# Reshaping a minibinder for an XRE family regulator

The starting design is a 66-residue minibinder that rests its second and third helices against an XRE family transcriptional regulator from Eubacteriales. Nothing here has been tested at the bench: structures and effects on binding are all computed.

Target: MIGKTTTQLLKELENFNTFEEYENANRDSMISKNLSEYLTDLLNERNLTKAEVIRKAELSDGYAYQIFSGLKTAPKRDKLICLSIGMGLSVNETNSVLKIAGLSPLYPKIKRDSIIIINMNNNKSVVEINEALYNEGEDTLN

Starting binder: MKTFEENIKELGEAAKKISNKYSIDEIKIMAVFGIPIIFQKLYGGKDPTDEESEYAFNIFKEVLNQ

Backbone model:
């Protein structure tokens, strides 16, 4: 069964007096993996190679390996969006990656983000999304 | 700067010598950790920028693939 939503967990937090009580009730919903572990698990679950993902993401090899190794502790938001596209992640999965990295999720009330979301929902590549961004006067993913 | 590129080339040559023992992923991971160590040693403990790291990684790859 899918875990609880953030909204559900926020409501539950009103009913707990300590973190330990909350954690014991919601252990399966807690995120314990760092970014590199989370990304590596996604690669394995999807039977993807780093080489294939890096190519689709339009990322430099060195930058991507710094992310996967955990050496790059604070990757740029656009780089993680590109990596998520290269992995074939949904918008929701991409937002999970961004949240784990401590970055703002793709938000439909922001023009640039809405263009990214629409094109991701249509299974567009990084190159195609950058064309859409450029055509709308927005900075491309870089 | 006089020796950064030379040190990276040496790292690449060392990686070639062990390339039959390790996967390409393992070798690339070793390189991403080795590059900032070399940079810090040469430049007073400073971390390389993303551009400097990528420049070094490309030199490493060129040597590795020779």
């Amino acid at each position: 069964m899918i875990g609880k939503t953030t909204t559900q967990l926020l409501k539950e937090l009103e009913n707990f007096n300590t973190f330990e009580e909350y954690e014991n009730a919601n252990r399966d919903s807690m995120i314990s993996k760092n970014l590199s572990e989370y990304l590596t698990d996604l690669l394995n679950e999807r039977n993807l190679t780093k080489a294939e993902v890096i190519r689709k993401a339009e990322l430099s090899d060195g930058y991507a390996y710094q992310i996967f190794s955990g050496l790059k502790t604070a990757p740029k938001r656009d780089k993680l969006i590109c990596l998520s596209i290269g992995m074939g992640l949904s918008v929701n999965e991409t937002n999970s990656v961004l949240k784990i990295a401590g970055l703002s999720p793709l938000y439909p009330k922001i023009k640039r983000d809405s263009i990214i979301i629409i094109n991701m929902n249509n299974n567009k590549s990084v190159v195609e999304i950058n064309e859409a961004l450029y055509n709308e006067g927005e900075d491309t993913l870089n | 700067m006089k020796t950064f590129e030379e040190n990276i080339k040496e790292l690449g040559e060392a990686a070639k010598k062990i390339s039959n023992k390790y996967s390409i992923d393992e070798i690339k991971i070793m390189a991403v950790f080795g590059i900032p160590i070399i940079f810090q040693k040469l430049y007073g403990g400073k971390d390389p920028t993303d551009e400097e790291s990528e420049y070094a990684f490309n030199i490493f790859k060129e040597v590795l693939n020779q």

From binder helix 2, D25, K28, I29 and V32 surround target Y65, while F33 lies against target S69 and L71. From helix 3, E54 and F57 cover the target's S60 to Y63 stretch. Salt bridges join binder D25 to target K50, binder D50 to target K72, and binder K28 and K61 to target D61.

Each mutant is made from, and compared with, the best design so far. Every swap is in the binder.

## 1. E54K and F57L

What do these two helix 3 swaps do together?

Result: The mutant falls far behind in the prediction, with no reliable placement on the target. E54 had hydrogen-bonded to target S60 and the Y63 backbone, and F57 had covered target D61 and G62. Either loss could matter.

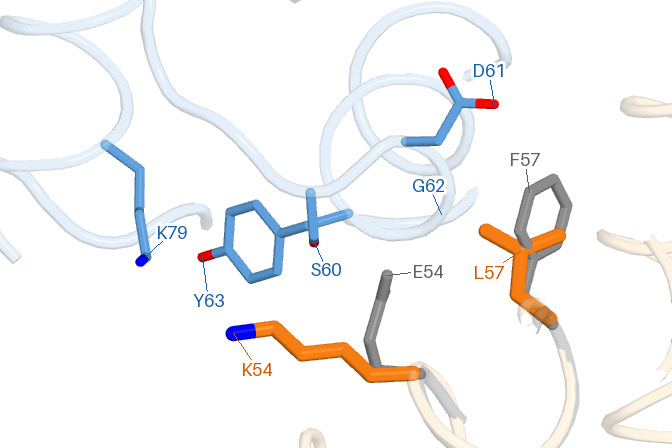
E54K and F57L overlaid on the earlier pose near target S60 to Y63, with old side chains gray, new ones orange and target residues blue. Dashes in these pictures mark polar contacts in a single prediction; the text goes by what most predictions agree on, which may be fewer bonds.

## 2. E54I

How does isoleucine alone fare at 54?

Result: A much weaker binder is expected, and its position is uncertain. Isoleucine's side chain cannot form hydrogen bonds, which suggests that the target's S60 region needs a polar partner.

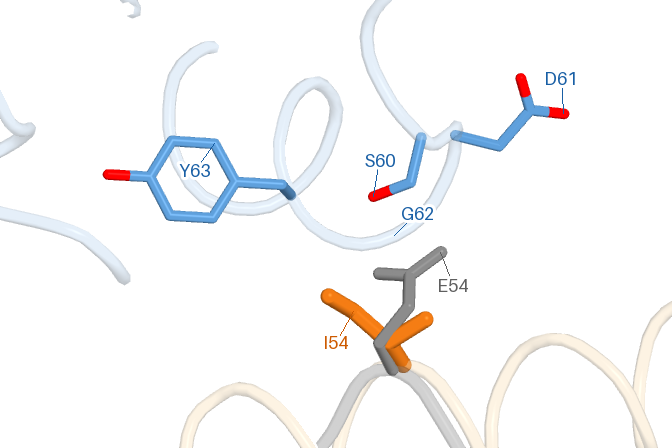
E54I beside target S60 to Y63.

## 3. E54K and F57N

What if lysine at 54 is paired with asparagine at 57?

Result: This pair also comes out far behind in the prediction, without a dependable pose. Lysine cannot accept hydrogen bonds as glutamate does, and asparagine lacks phenylalanine's broad face; their effects cannot be separated.

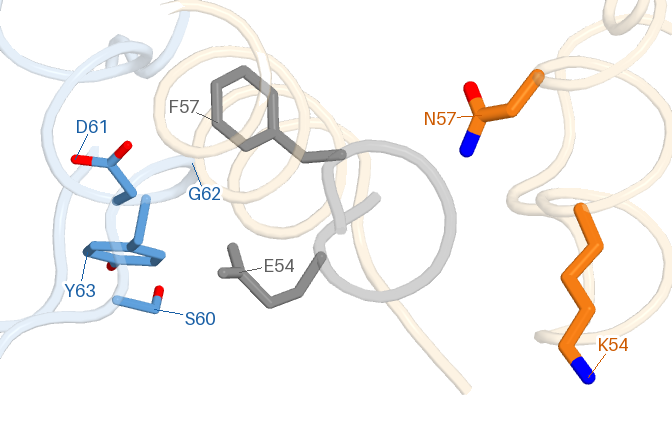
E54K and F57N overlaid on the earlier pose near target S60 to Y63.

## 4. V32F and E54N

Can helix 2 take a larger residue while helix 3 takes a shorter one?

Result: Predicted binding drops sharply, and no clear pose emerges. Phenylalanine may crowd target Y65 and Q66, where valine fitted, or asparagine may fall short of target S60.

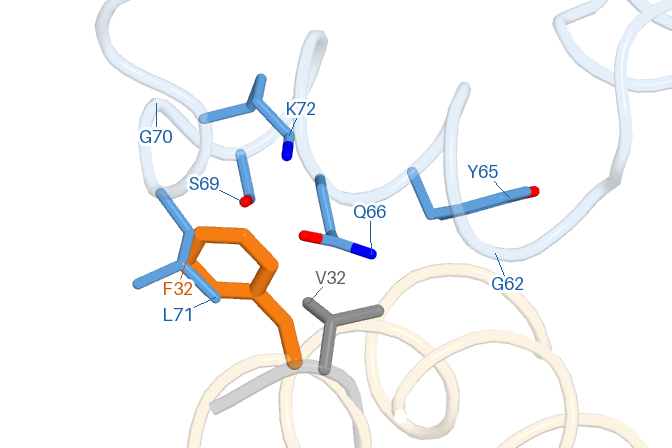
V32F overlaid on the earlier pose near target Y65, Q66 and S69.

## 5. F33Y and K61R

How do two conservative swaps fare?

Result: The mutant is expected to be a weaker binder, with an unsettled pose. Tyrosine adds a hydroxyl to the ring that met target S69 and L71. Arginine keeps the charge that paired with target D61 but changes its shape. Neither is isolated.

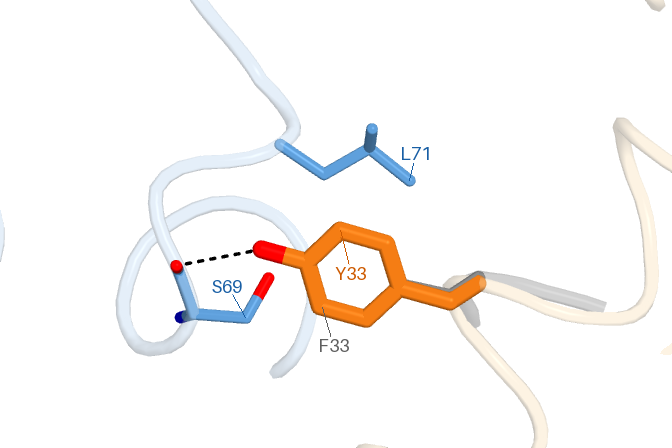
F33Y beside target S69 and L71.

## 6. V32W and K61R

What happens when K61R comes with tryptophan at 32?

Result: The prediction puts this mutant far behind and cannot place it reliably. Tryptophan may overfill valine's space against target Y65 and Q66, though arginine could contribute too.

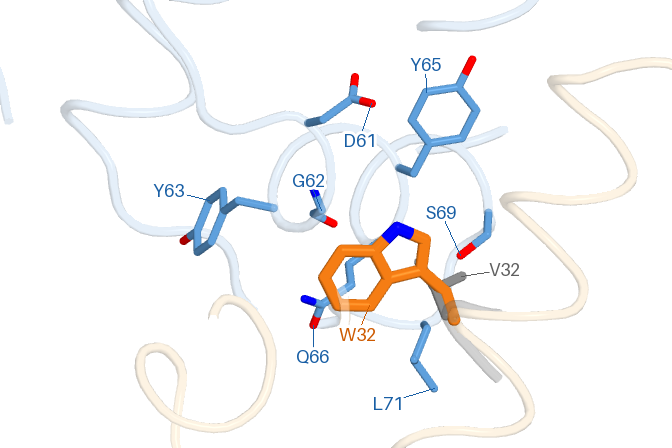
V32W overlaid on the earlier pose near target Y65, Q66 and L71.

## 7. P36H

What does replacing the proline in helix 2 do?

Result: It comes out ahead in the prediction, and P36H is carried forward. Proline only grazed target L71; histidine rests against it, and binder V32 now reaches it too. Better coverage of this hydrophobic side chain is a plausible reason.

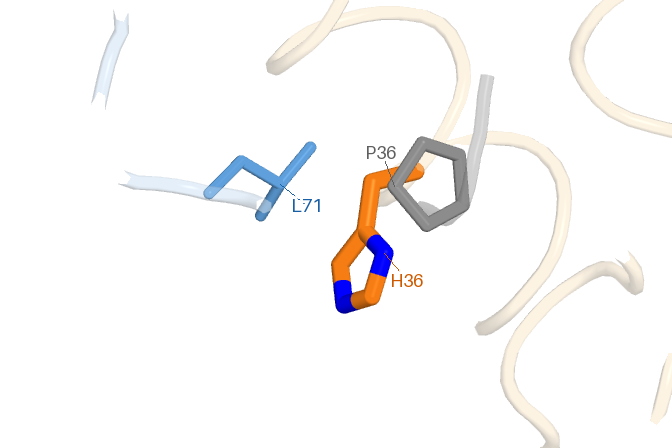
P36H beside target L71.

## 8. K17E and F33E

What follows from adding glutamates to helices 1 and 2?

Result: A stronger binder is expected, and both swaps stay. Position 17, in helix 1, has no lasting target contact either way, and E33 merely brushes target S69 and L71, where phenylalanine packed.

Elsewhere, binder D25 gives up its salt bridge to target K50 and its packing against Y65, gaining hydrogen bonds to the target's K50 and A51 backbone. Binder I29 also settles against K50. This rearrangement may help, but neither swap can take the credit alone.

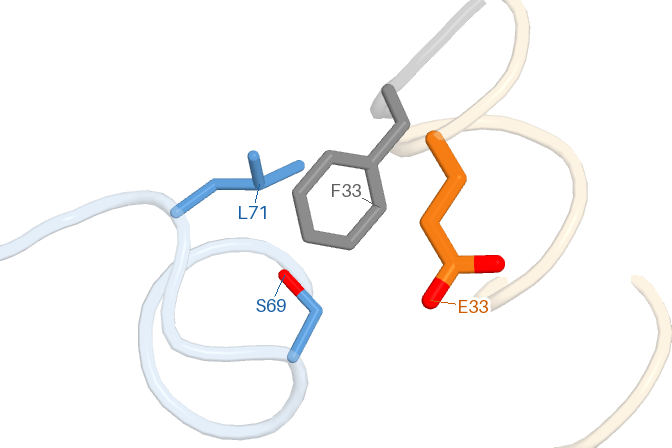
F33E beside target S69 and L71.

## 9. E33A

What about alanine at 33?

Result: The mutant lands far behind in the prediction. Alanine just skims target L71, and binder D25 loses its bond to the target's A51 backbone while regaining packing against Y65. These small changes hardly explain so large a drop, but glutamate seems to matter despite its faint contacts.

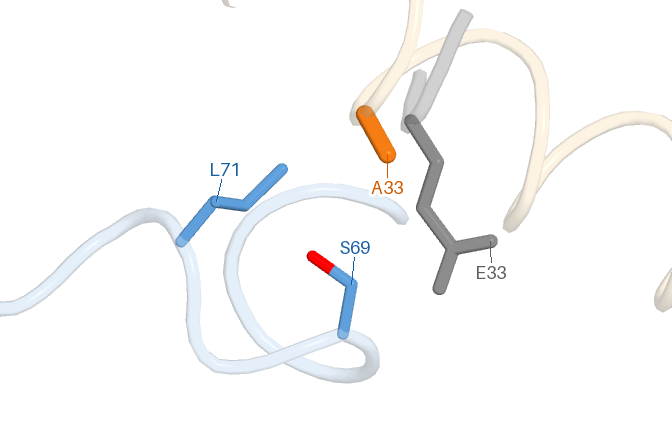
E33A beside target S69 and L71.

## 10. F57W

How does a bigger ring fare at 57?

Result: Weaker binding is expected. Tryptophan still covers target D61 and G62 and adds a hydrogen bond to D61. However, a bond that binder S53 makes to target Q66 in the best design so far disappears. The extra bulk may disturb the nearby fit.

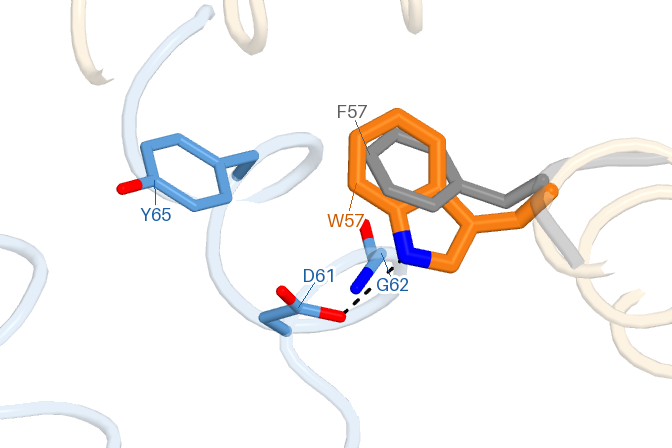
F57W near target D61, G62 and Y65, with the old binder laid onto the new pose.

## 11. S53R and K61E

What if helix 3 gains a charge at 53 and reverses one at 61?

Result: The pair trails badly in the prediction. Arginine presses against target Q66 without serine's hydrogen bond, and binder E61 puts a negative charge beside target D61, replacing a salt bridge. Repulsion is a likely contributor, though it is not isolated.

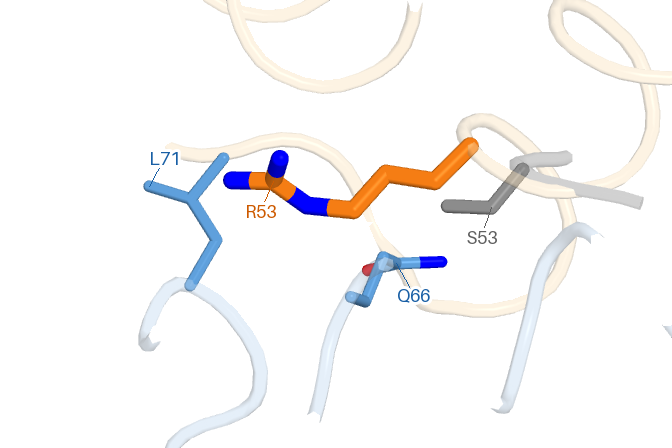
S53R beside target Q66 and L71.

## 12. D50Q

What does a neutral amide do at 50?

Result: This mutant is expected to bind more weakly. Glutamine still lies against target Y63 and hydrogen-bonds to target Q66 and K72, while binder E54 gains contacts too. The salt bridge to K72 is gone, however, suggesting that the charge is worth more than these additions.

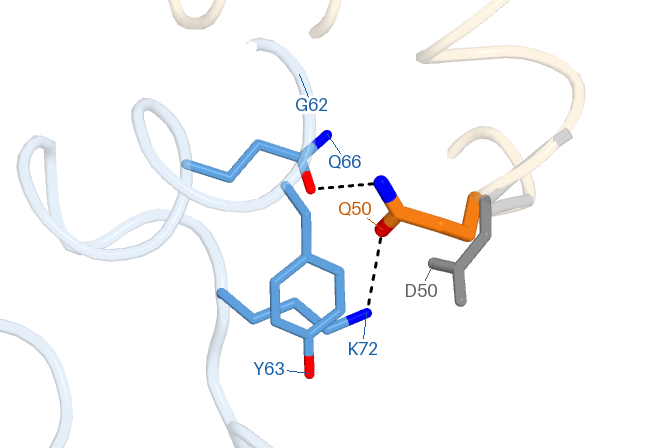
D50Q near target Y63, Q66 and K72, with the old binder laid onto the new pose.

## 13. I29L and F57L

How does leucine fare at both positions?

Result: It comes out far behind in the prediction. L29 keeps isoleucine's target partners, K50, Y65, F68 and S69, but L57 loses target G62, and the binder shifts, picking up contacts elsewhere. A flat ring may suit the exposed backbone at glycine better, although I29L could share responsibility.

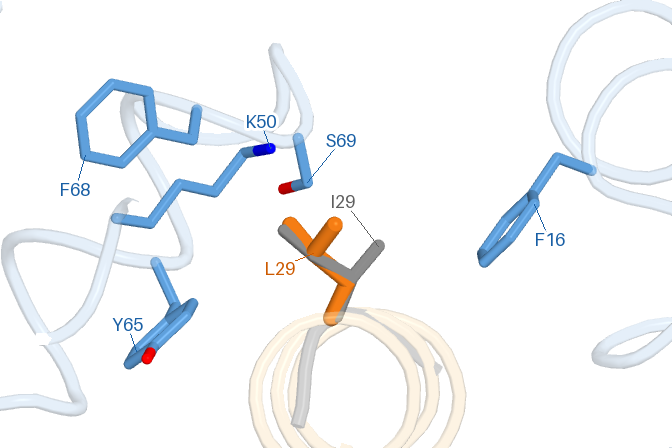
I29L near target K50, Y65, F68 and S69, with the old binder laid onto the new pose.

## 14. D25S and V32R

What comes of serine and arginine in helix 2?

Result: A far weaker binder is expected, with no trustworthy pose. Serine may be too short for aspartate's bonds to target Y65 and the K50 and A51 backbone. Arginine brings bulk and charge where valine nestled among target Y65, Q66 and L71.

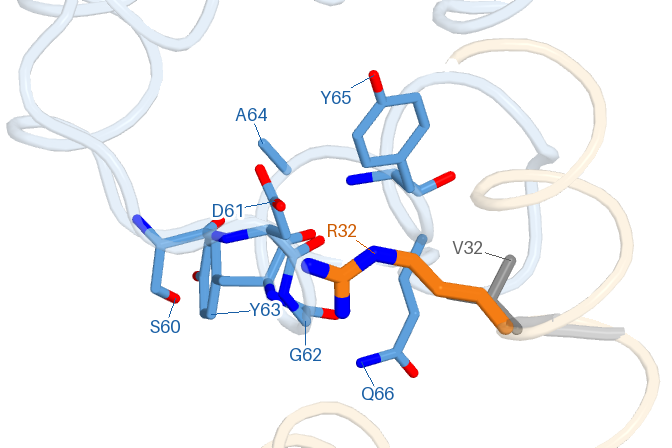
V32R overlaid on the earlier pose near target G62, Y65 and Q66.

## 15. K28Y and E54Q

What happens when these two charged residues become neutral?

Result: The mutant moves ahead in the prediction, and both swaps are kept. By now E54 only grazes target S60, whereas glutamine hydrogen-bonds to target S60, D61 and the G62 backbone. Its amide keeps glutamate's reach and can both donate and accept bonds, which may suit this acidic spot.

Y28 keeps lysine's packing against target Y65 but loses its contact and salt bridge with target D61. Binder S53 also releases target Q66. The gain belongs to the pair.

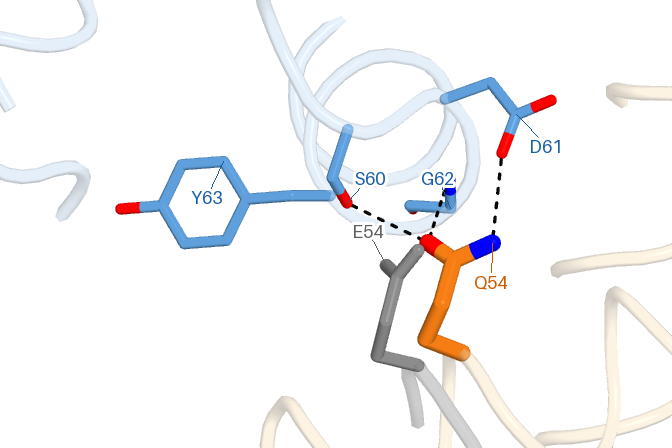
E54Q beside target S60 to Y63.

## 16. D25E and K61H

How do glutamate at 25 and histidine at 61 fare?

Result: The prediction leaves this mutant far behind, its pose uncertain. A longer acid may miss the bonds D25 made to target K50, A51 and Y65. Histidine, mostly neutral, is a poor substitute in lysine's salt bridge to target D61. Either could be responsible.

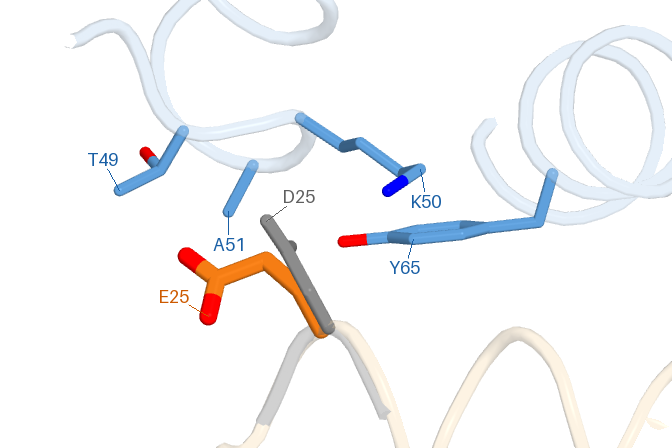
D25E overlaid on the earlier pose near target T49, K50, A51 and Y65.

## What this target wants

The best design overall is mutant 15, carrying K17E, K28Y, F33E, P36H and E54Q. It comes out far ahead of the start in the prediction, with a confidently modelled interface.

Final binder: MKTFEENIKELGEAAKEISNKYSIDEIYIMAVEGIHIIFQKLYGGKDPTDEESQYAFNIFKEVLNQ

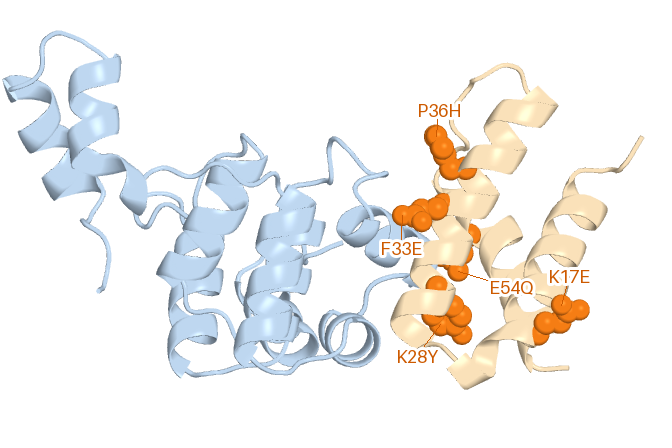
The final complex, with the target pale blue, the binder pale orange and side chains that differ from the start as orange spheres.

On binder helix 2, the predictions favor aspartate at 25 for the target's K50 and A51 backbone, with Y28, I29 and a compact V32 around target Y65. Histidine at 36 covers target L71, and glutamate is preferred to alanine at 33.

On helix 3, they favor a negative charge at 50 for target K72, glutamine at 54 for target S60 to G62, phenylalanine at 57 over target D61 and G62, and lysine at 61 opposite target D61.

They argue against a hydrophobic residue at 54, tryptophan at 57 and trading the charge at 50 for hydrogen bonds. Bulk at 32, smaller residues at 57 and replacements for binder D25 or K61 also look unfavorable, though that evidence comes only from paired swaps.